Engineer: The target is a HigA family addiction module antidote protein.

Target sequence: MSGDPLLSGLAPMHPGEWLREMILPAIGLAKAEIARRLGVSRQTLYDLIAERQPVTPAMALRLGKLFGNEAEFWLDLQQAYDLRLLEAQMAEELAGIVTLKAA

Starting binder: MSESESSSEDEEELVQEIIDLMEELVELNEELEKALSSSSDDEDEDEEIEQLRRMSFALLSQAESLLFRMDPPDRPVLLRLFYYYFKARRR

Modelled complex:
């Protein structure tokens, strides 16, 4: 059950962190070879694993095809990361929006 | 209509399956690190390393697939927890 406050307080990770820290070490291929198989430039891959750029839908499709997971896996990670970051950045702005209530 | 009680028990089973896969992954990573730290040039060691990498990747893929069966708000949080658990055990 995900009702534990400690569990709900953990930051979601950038998809580049998961790729860099969990997937690439399990595969053992050089980053240049991964970029070649993905059909992207080495710089594009480096920017992703350094968390300098987001996973786009096009990149999510490439990653899903190469690694055999769902493109939505990558997009869900990116969305959770973006939402968590923006919620912190937009806290006062969002506090000014009043939720509509049902009658 | 909403039958949340049954859904909650199903998610507990999924979390346990993911935890079990994570424990297997930690064990495989320990074996992989031992094989990689060997000074042997034996080709049987190279085949073992490749097999351990394939098994590790397969377990990661299975965990990712099970996470997609979780409710969407829980997926990124659980992935981060399992990542931290895995990194802590590697140290």
């Amino acid at each position: 059950m995900s009702g534990d406050p400690l569990l709900s307080g953990l930051a979601p990770m950038h998809p580049g962190e998961w790729l860099r820290e969990m997937i690439l070490p399990a595969i053992g291929l050089a980053k240049a070879e991964i970029a070649r198989r993905l059909g992207v430039s080495r710089q594009t891959l480096y920017d992703l694993i350094a968390e300098r750029q987001p996973v786009t839908p096009a990149m999510a499709l490439r990653l899903g095809k190469l690694f055999g997971n769902e493109a939505e896996f990558w997009l869900d990670l990116q969305q959770a990361y973006d939402l968590r970051l923006l919620e912190a950045q937009m806290a006062e702005e969002l506090a000014g929006i009043v939720t509509l209530k049902a009658a | 209509m909403s039958e949340s009680e049954s859904s909650s028990e199903d998610e507990e089973e999924l979390v346990q399956e993911i935890i079990d896969l994570m424990e297997e992954l930690v064990e495989l990573n320990e074996e992989l690190e031992k094989a990689l730290s060997s000074s042997s040039d034996d080709e049987d060691e190279d085949e073992e390393i490749e097999q351990l990498r394939r098994m590790s990747f397969a377990l990661l893929s299975q965990a990712e697939s099970l996470l997609f069966r979780m409710d969407p708000p829980d997926r990124p949080v659980l992935l981060r927890l399992f990542y931290y658990y895995f990194k802590a055990r590697r140290r």

All structures and mutation effects here come from a model's predictions, not from measurements.

The first mutant of the binder is Glu12Arg + Glu64Pro. How does it fare?

Analyst: Binder Glu12 has no stable contact, while Glu64, in helix 2, hydrogen-bonds to target Trp18 and Asn69 and lies against Trp18 and Phe73. Predicted affinity is far lower, and the binder can no longer be placed reliably. Proline probably disrupts the helix, though its effect isn't isolated. The starting design remains the parent.

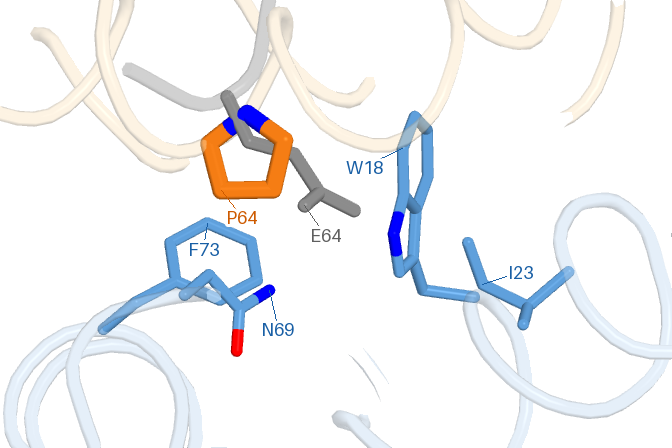
Binder Glu64Pro, with the old side chain gray, the new one orange, and target Trp18, Ile23, Asn69 and Phe73 blue. Each close-up shows one of several predicted models, with close polar atoms joined by dashes; some don't hold up in repeat predictions, and the text doesn't count them.

Engineer: What about Tyr83Trp + Phe86Trp?

Analyst: Both sit in binder helix 3. Tyr83 touches target Met13, Glu17, Trp18, Glu21 and Met22, hydrogen-bonding to Glu17, and Phe86 touches target Met22. Computed binding goes down. Trp86 keeps its contact, but Trp83 loses target Glu17 and Trp18, suggesting that the larger ring fits less well.

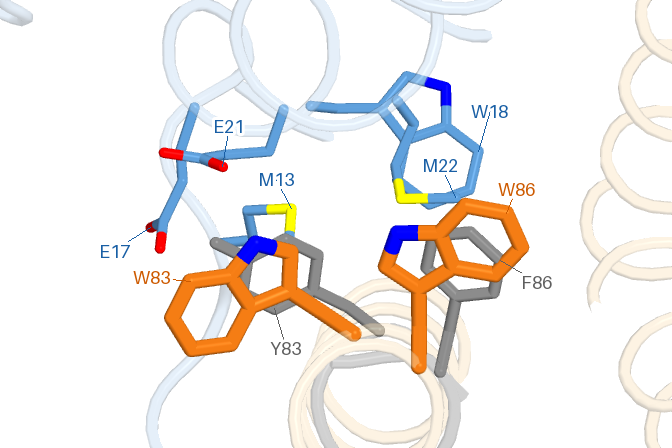
Tyr83Trp + Phe86Trp beside target Met13, Glu17, Trp18, Glu21 and Met22.

Engineer: And Glu64Met + Pro73Ala?

Analyst: Glu64 has its hydrogen bonds to target Trp18 and Asn69, while Pro73, in helix 3, has no lasting contact. The pair is predicted to boost binding and becomes the parent. Met64 gives up those bonds and nestles against target Trp18, Ile23 and Phe73, while Ala73 stays off the interface. This hydrophobic patch plausibly prefers a flexible nonpolar chain to a charge, although Ala73 may also contribute.

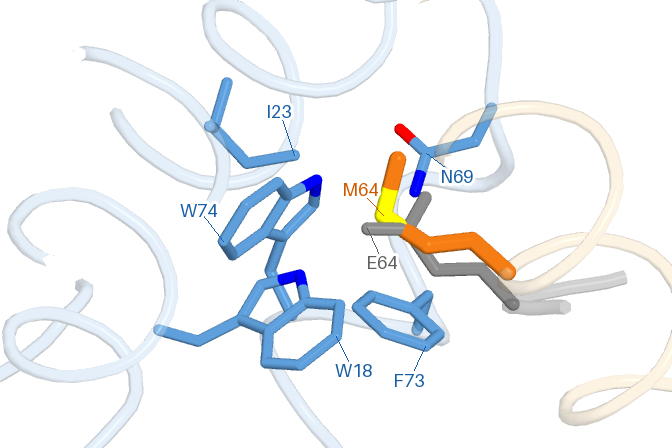
Glu64Met among target Trp18, Ile23, Asn69, Phe73 and Trp74.

Engineer: What does Phe68Leu + Tyr83Trp do?

Analyst: Phe68, in helix 2, rests on target Glu70, Glu72 and Phe73, and Tyr83 now touches target Met13, Glu21 and Met22. The change is computed to be unfavorable. Both replacements keep the same partners, so the contacts don't explain it, though Trp83 has now appeared in two setbacks.

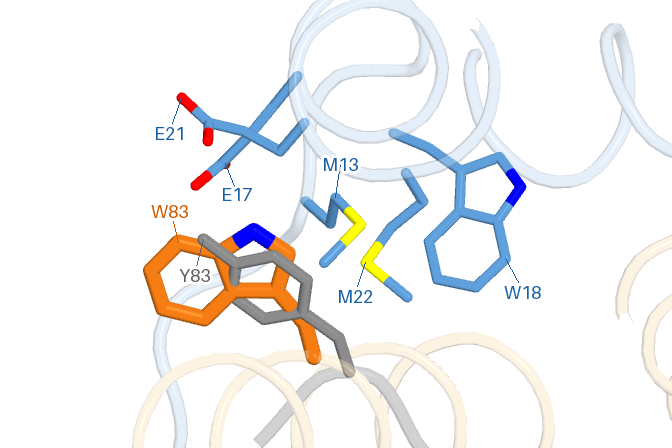
Tyr83Trp near target Met13, Glu21 and Met22.

Engineer: How about Leu60Phe + Arg80Tyr?

Analyst: Leu60, in helix 2, sits against target Trp18, Met22 and Ile23. Arg80, in helix 3, touches target Met13, hydrogen-bonds to the Ala11 backbone and forms a salt bridge with Glu17. Computed binding goes down sharply, and no dependable binding arrangement emerges. Phenylalanine may crowd the leucine's site, and losing the salt bridge could add to the cost.

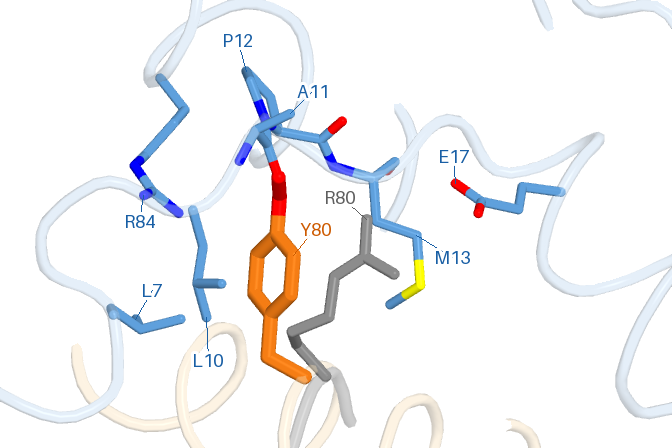
Arg80Tyr with target Ala11, Pro12, Met13 and Glu17.

Engineer: What happens with Arg53His + Arg80Tyr?

Analyst: Arg53, in helix 2, hydrogen-bonds to the backbone of target Pro25 and touches Gly28, while Arg80 holds target Ala11, Met13 and Glu17. Predicted affinity is essentially unchanged, so the parent stays. His53 bonds to the backbone of target Ala26 and contacts Ala26 through Gly28. Tyr80 loses the salt bridge but lies along target Leu10 through Met13, making backbone hydrogen bonds. Gains and losses may cancel.

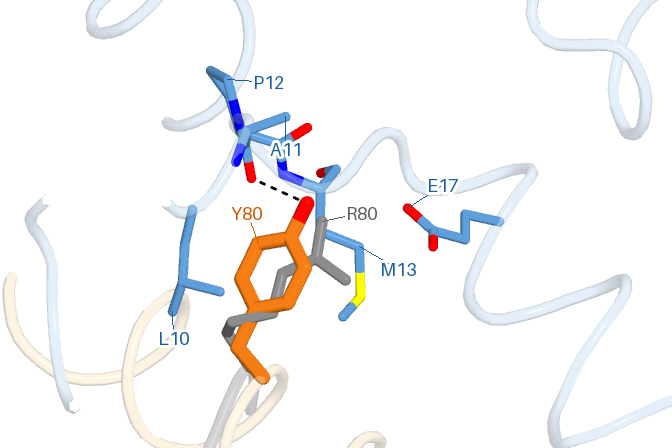
Arg80Tyr alongside target Leu10 through Met13 and Glu17.

Engineer: And Leu79Met + Tyr83Lys?

Analyst: Leu79, in helix 3, contacts target Met13, Trp18, Phe73 and Leu77, and Tyr83 contacts target Met13, Glu21 and Met22. Computed binding holds about level, and neither mutation is kept. The binder shifts, with Met79 retaining target Trp18 and Leu77, and Lys83 losing target Met22 but forming a salt bridge with Glu17. That charge pair may offset the lost packing.

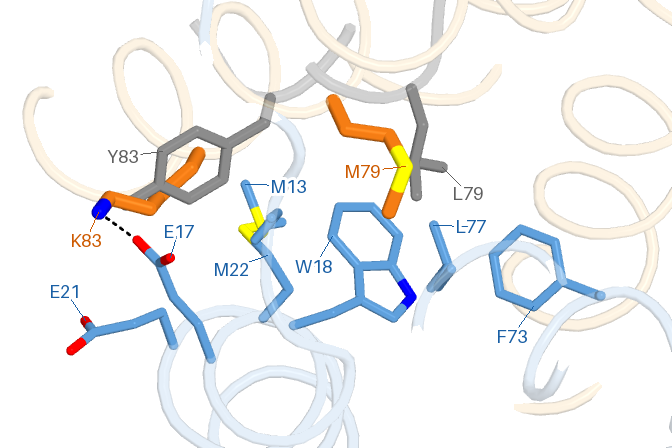
Leu79Met + Tyr83Lys with target Met13, Glu17, Trp18 and Leu77.

Engineer: What comes of Phe68Tyr + Arg80Val?

Analyst: Phe68 lies on target Glu70, Glu72 and Phe73, and Arg80 engages target Ala11, Met13 and Glu17. This mutant is predicted to diminish binding. Tyr68 keeps only target Glu70, and Val80 only target Met13. Valine's short, nonpolar side chain cannot replace arginine's polar bonds, but either mutation could be responsible.

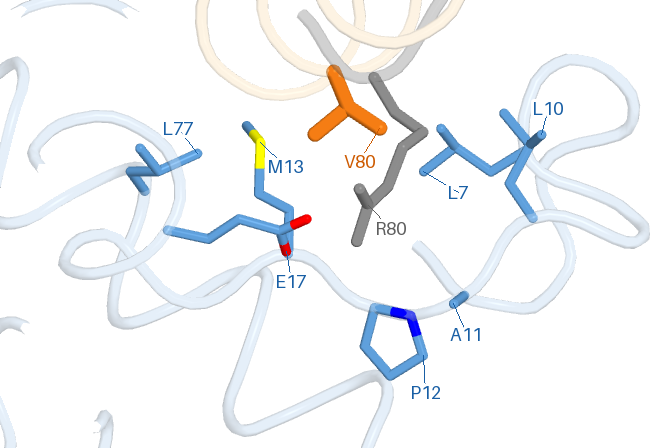
Arg80Val near target Ala11, Met13 and Glu17.

Engineer: How does Tyr83Glu + Phe86Tyr compare with the parent?

Analyst: Both original rings touch target Met22, and Tyr83 also reaches target Met13 and Glu21. Predicted affinity is much lower. Tyr86 keeps its partner, but Glu83 makes no persistent contact. Target Glu17 and Glu21 probably repel it, which would fit the tolerance of lysine here.

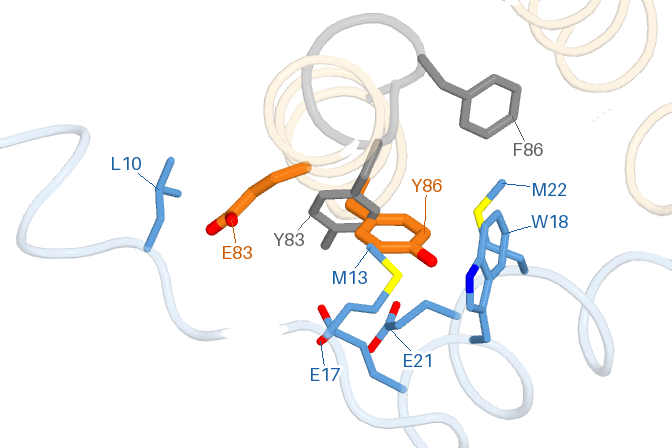
Tyr83Glu + Phe86Tyr near target Glu17, Glu21 and Met22, with the old binder overlaid on the new pose.

Engineer: What about Val77Tyr + Phe82Leu?

Analyst: In helix 3, Val77 only grazes target Leu10, while Phe82 touches target Trp18 and Met22. Computed binding goes up, making this the parent. Tyr77 reaches target Leu7, Leu10, Ala11, Pro12 and Arg84, and binder Pro76 gains a backbone-to-backbone hydrogen bond with target Met13. Leu82 loses contact. The tyrosine likely covers enough unused surface to outweigh that loss, though neither mutation is tested alone.

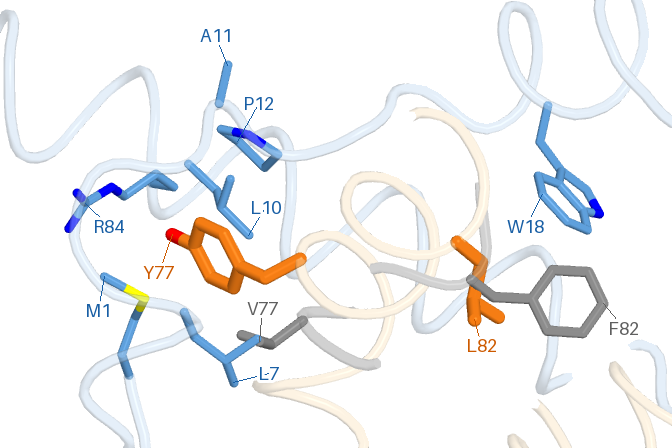
Val77Tyr + Phe82Leu with target Leu7, Leu10, Pro12, Trp18 and Arg84.

Engineer: And Asp71Gln + Leu79Ile?

Analyst: Asp71, in a binder loop, brushes target Ser2, and Leu79 touches target Met13, Trp18 and Leu77. The pair is computed to be strongly unfavorable. Gln71 has no stable contact, Ile79 trades target Met13 for Phe73, and binder Pro76 loses its backbone bond. Isoleucine branches close to the backbone and may nudge this stretch out of position.

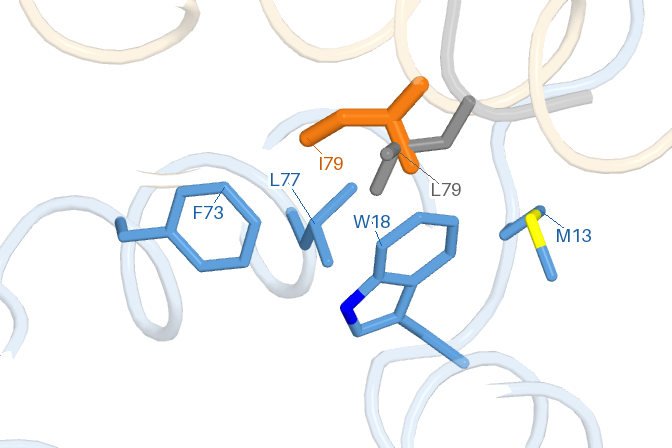
Leu79Ile among target Met13, Trp18, Phe73 and Leu77.

Engineer: What does Arg53Met + Pro76Lys do?

Analyst: Arg53 engages target Pro25 and Gly28. Pro76 fits against target Pro12, Leu77 and Ala80, besides bonding to Met13. Predicted affinity is far lower, with no reliable placement of the binder. A long, charged lysine may not suit proline's compact nonpolar site, and methionine cannot reproduce arginine's hydrogen bond.

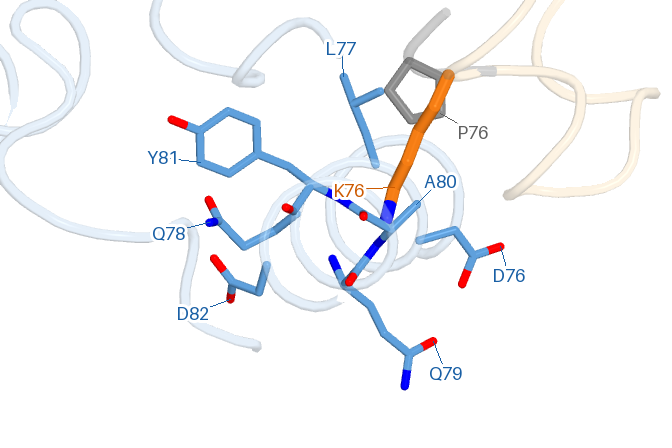
Pro76Lys overlaid on the parent's pose, near target Asp76, Leu77 and Ala80.

Engineer: How about Glu11Arg + Arg53His?

Analyst: Glu11, in helix 1, has no regular partner, while Arg53 meets target Pro25 and Gly28. Predicted affinity is higher, and this mutant becomes the parent. Arg11 forms a salt bridge with target Asp4. His53 again bonds to the backbone of target Ala26 and contacts Ala26 through Gly28, while binder Ser56 gains contact with Ala26. Both the charge pairing and the closer fit may help.

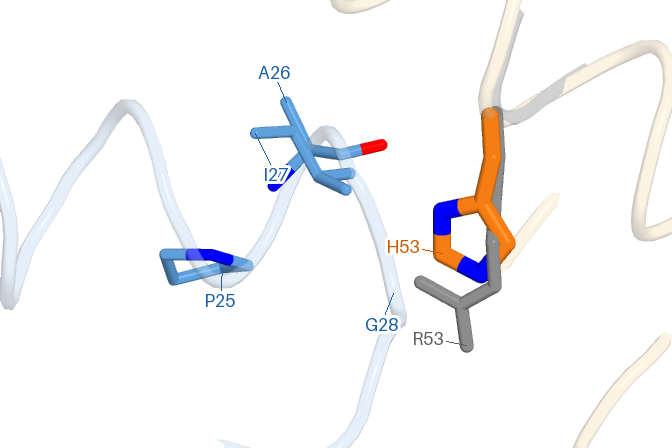
Arg53His beside target Pro25, Ala26, Ile27 and Gly28.

Engineer: What happens with Leu60Val + Arg80Tyr?

Analyst: Leu60 contacts target Trp18, Met22 and Ile23. Arg80 now touches target Leu10 and Met13, bonds to the Ala11 and Pro12 backbone, and pairs with Glu17. Computed binding goes down steeply. Val60 only skims its neighbors, and Tyr80 keeps the packing but none of the polar bonds. Both losses plausibly matter.

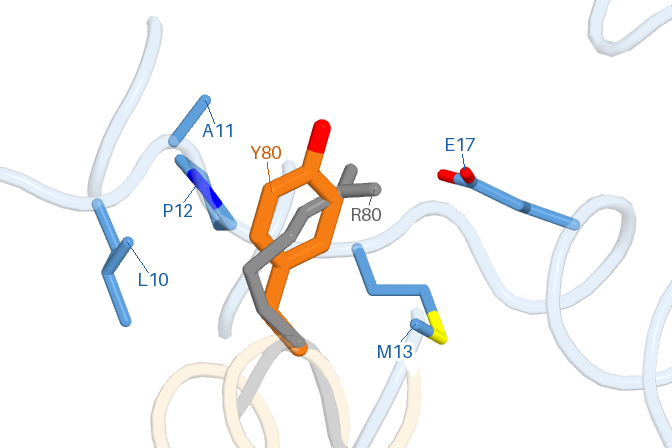
Arg80Tyr with target Leu10, Ala11, Pro12, Met13 and Glu17.

Engineer: And Leu60Val + Phe86Leu?

Analyst: Leu60 has those same partners, and Phe86 touches target Met22. The combination is predicted to diminish binding. Leu86 keeps its contact, while Val60 again seems too short to pack well. The milder drop suggests that Arg80Tyr costs more than Phe86Leu alongside this valine.

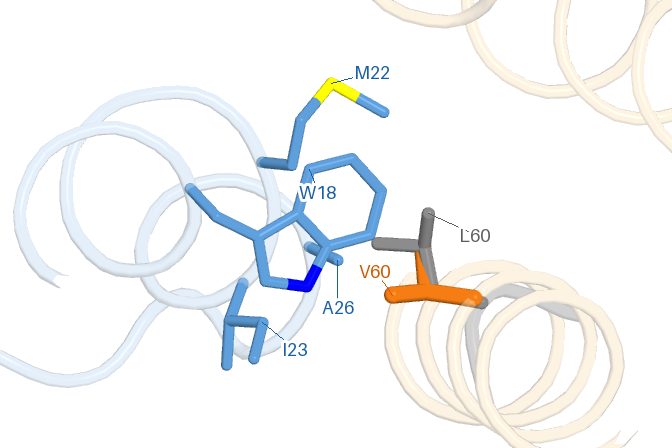
Leu60Val facing target Trp18, Met22, Ile23 and Ala26.

Engineer: What about Arg69Lys + Arg75Gln?

Analyst: Arg69, in helix 2, has no consistent contact, whereas Arg75, in helix 3, forms a salt bridge with target Asp76. Predicted affinity is lower. Lys69 remains off the interface, and neutral Gln75 hardly reaches that aspartate. The missing charge pair is the likeliest cause, though binder Pro76 also loses its backbone bond.

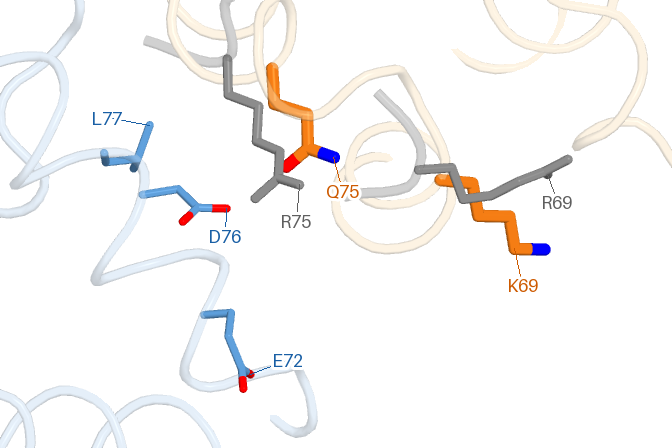
Arg69Lys + Arg75Gln with target Glu72, Asp76 and Leu77.

Engineer: How does Ser56Met + Arg80Tyr fare?

Analyst: Ser56, in helix 2, touches target Ala26, and Arg80 holds the target's Leu10 to Met13 loop and Glu17. The change is computed to be highly unfavorable. Met56 gains no new partner, and Tyr80 keeps the backbone bonds but lacks the salt bridge. That loss may matter, but tyrosine is tolerated when introduced together with His53, so methionine's bulk could share the blame.

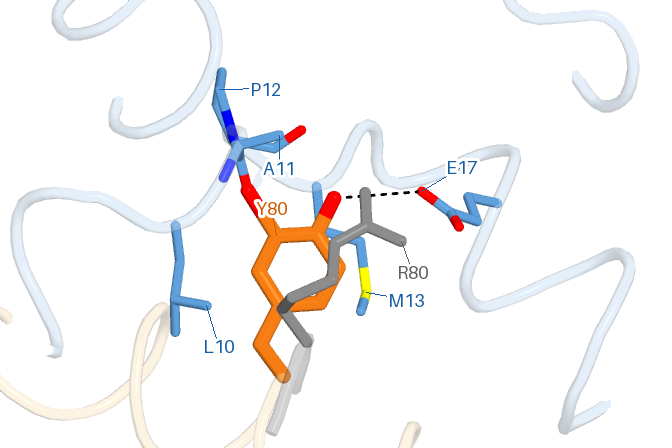
Arg80Tyr beside target Leu10 through Met13 and Glu17.

Engineer: Which design is best overall?

Analyst: It carries Glu11Arg + Arg53His + Glu64Met + Pro73Ala + Val77Tyr + Phe82Leu. Its predicted affinity is far higher than the starting binder's, and its interface is modelled with confidence.

Final binder: MSESESSSEDREELVQEIIDLMEELVELNEELEKALSSSSDDEDEDEEIEQLHRMSFALLSQAMSLLFRMDPADRPYLLRLLYYYFKARRR

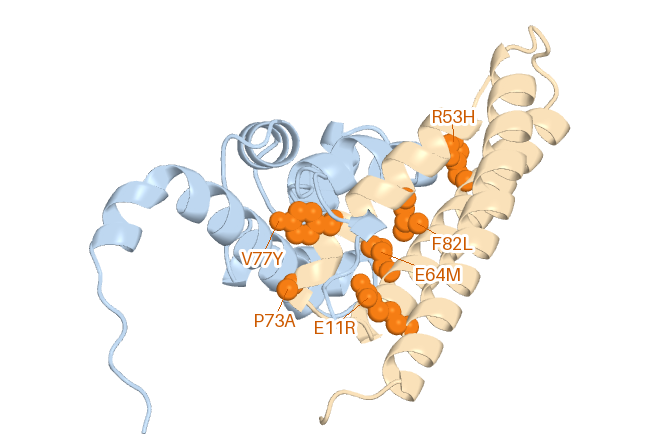
The final complex, with the target pale blue, the binder pale orange and side chains that differ from the start as orange spheres.

Engineer: What does this target want from a binder?

Analyst: The predictions favor a hydrophobic core on binder helices 2 and 3, though paired mutations leave individual roles uncertain. Leu60, Met64 and Leu79 surround target Trp18, with binder Phe68 against target Phe73. Compact Pro76 and a large ring at 77 fit the target loop around Pro12.

Around that core, they favor positive charges facing the target's acids: binder Arg11 with Asp4, Arg75 with Asp76, and Arg80 with Glu17. Histidine suits binder position 53, and tyrosine suits 83, where lysine is tolerated alongside Met79.

On the binder, they argue against proline at 64, valine or phenylalanine at 60, lysine at 76, isoleucine at 79, glutamate or tryptophan at 83 and, in most combinations, giving up the arginine salt bridges.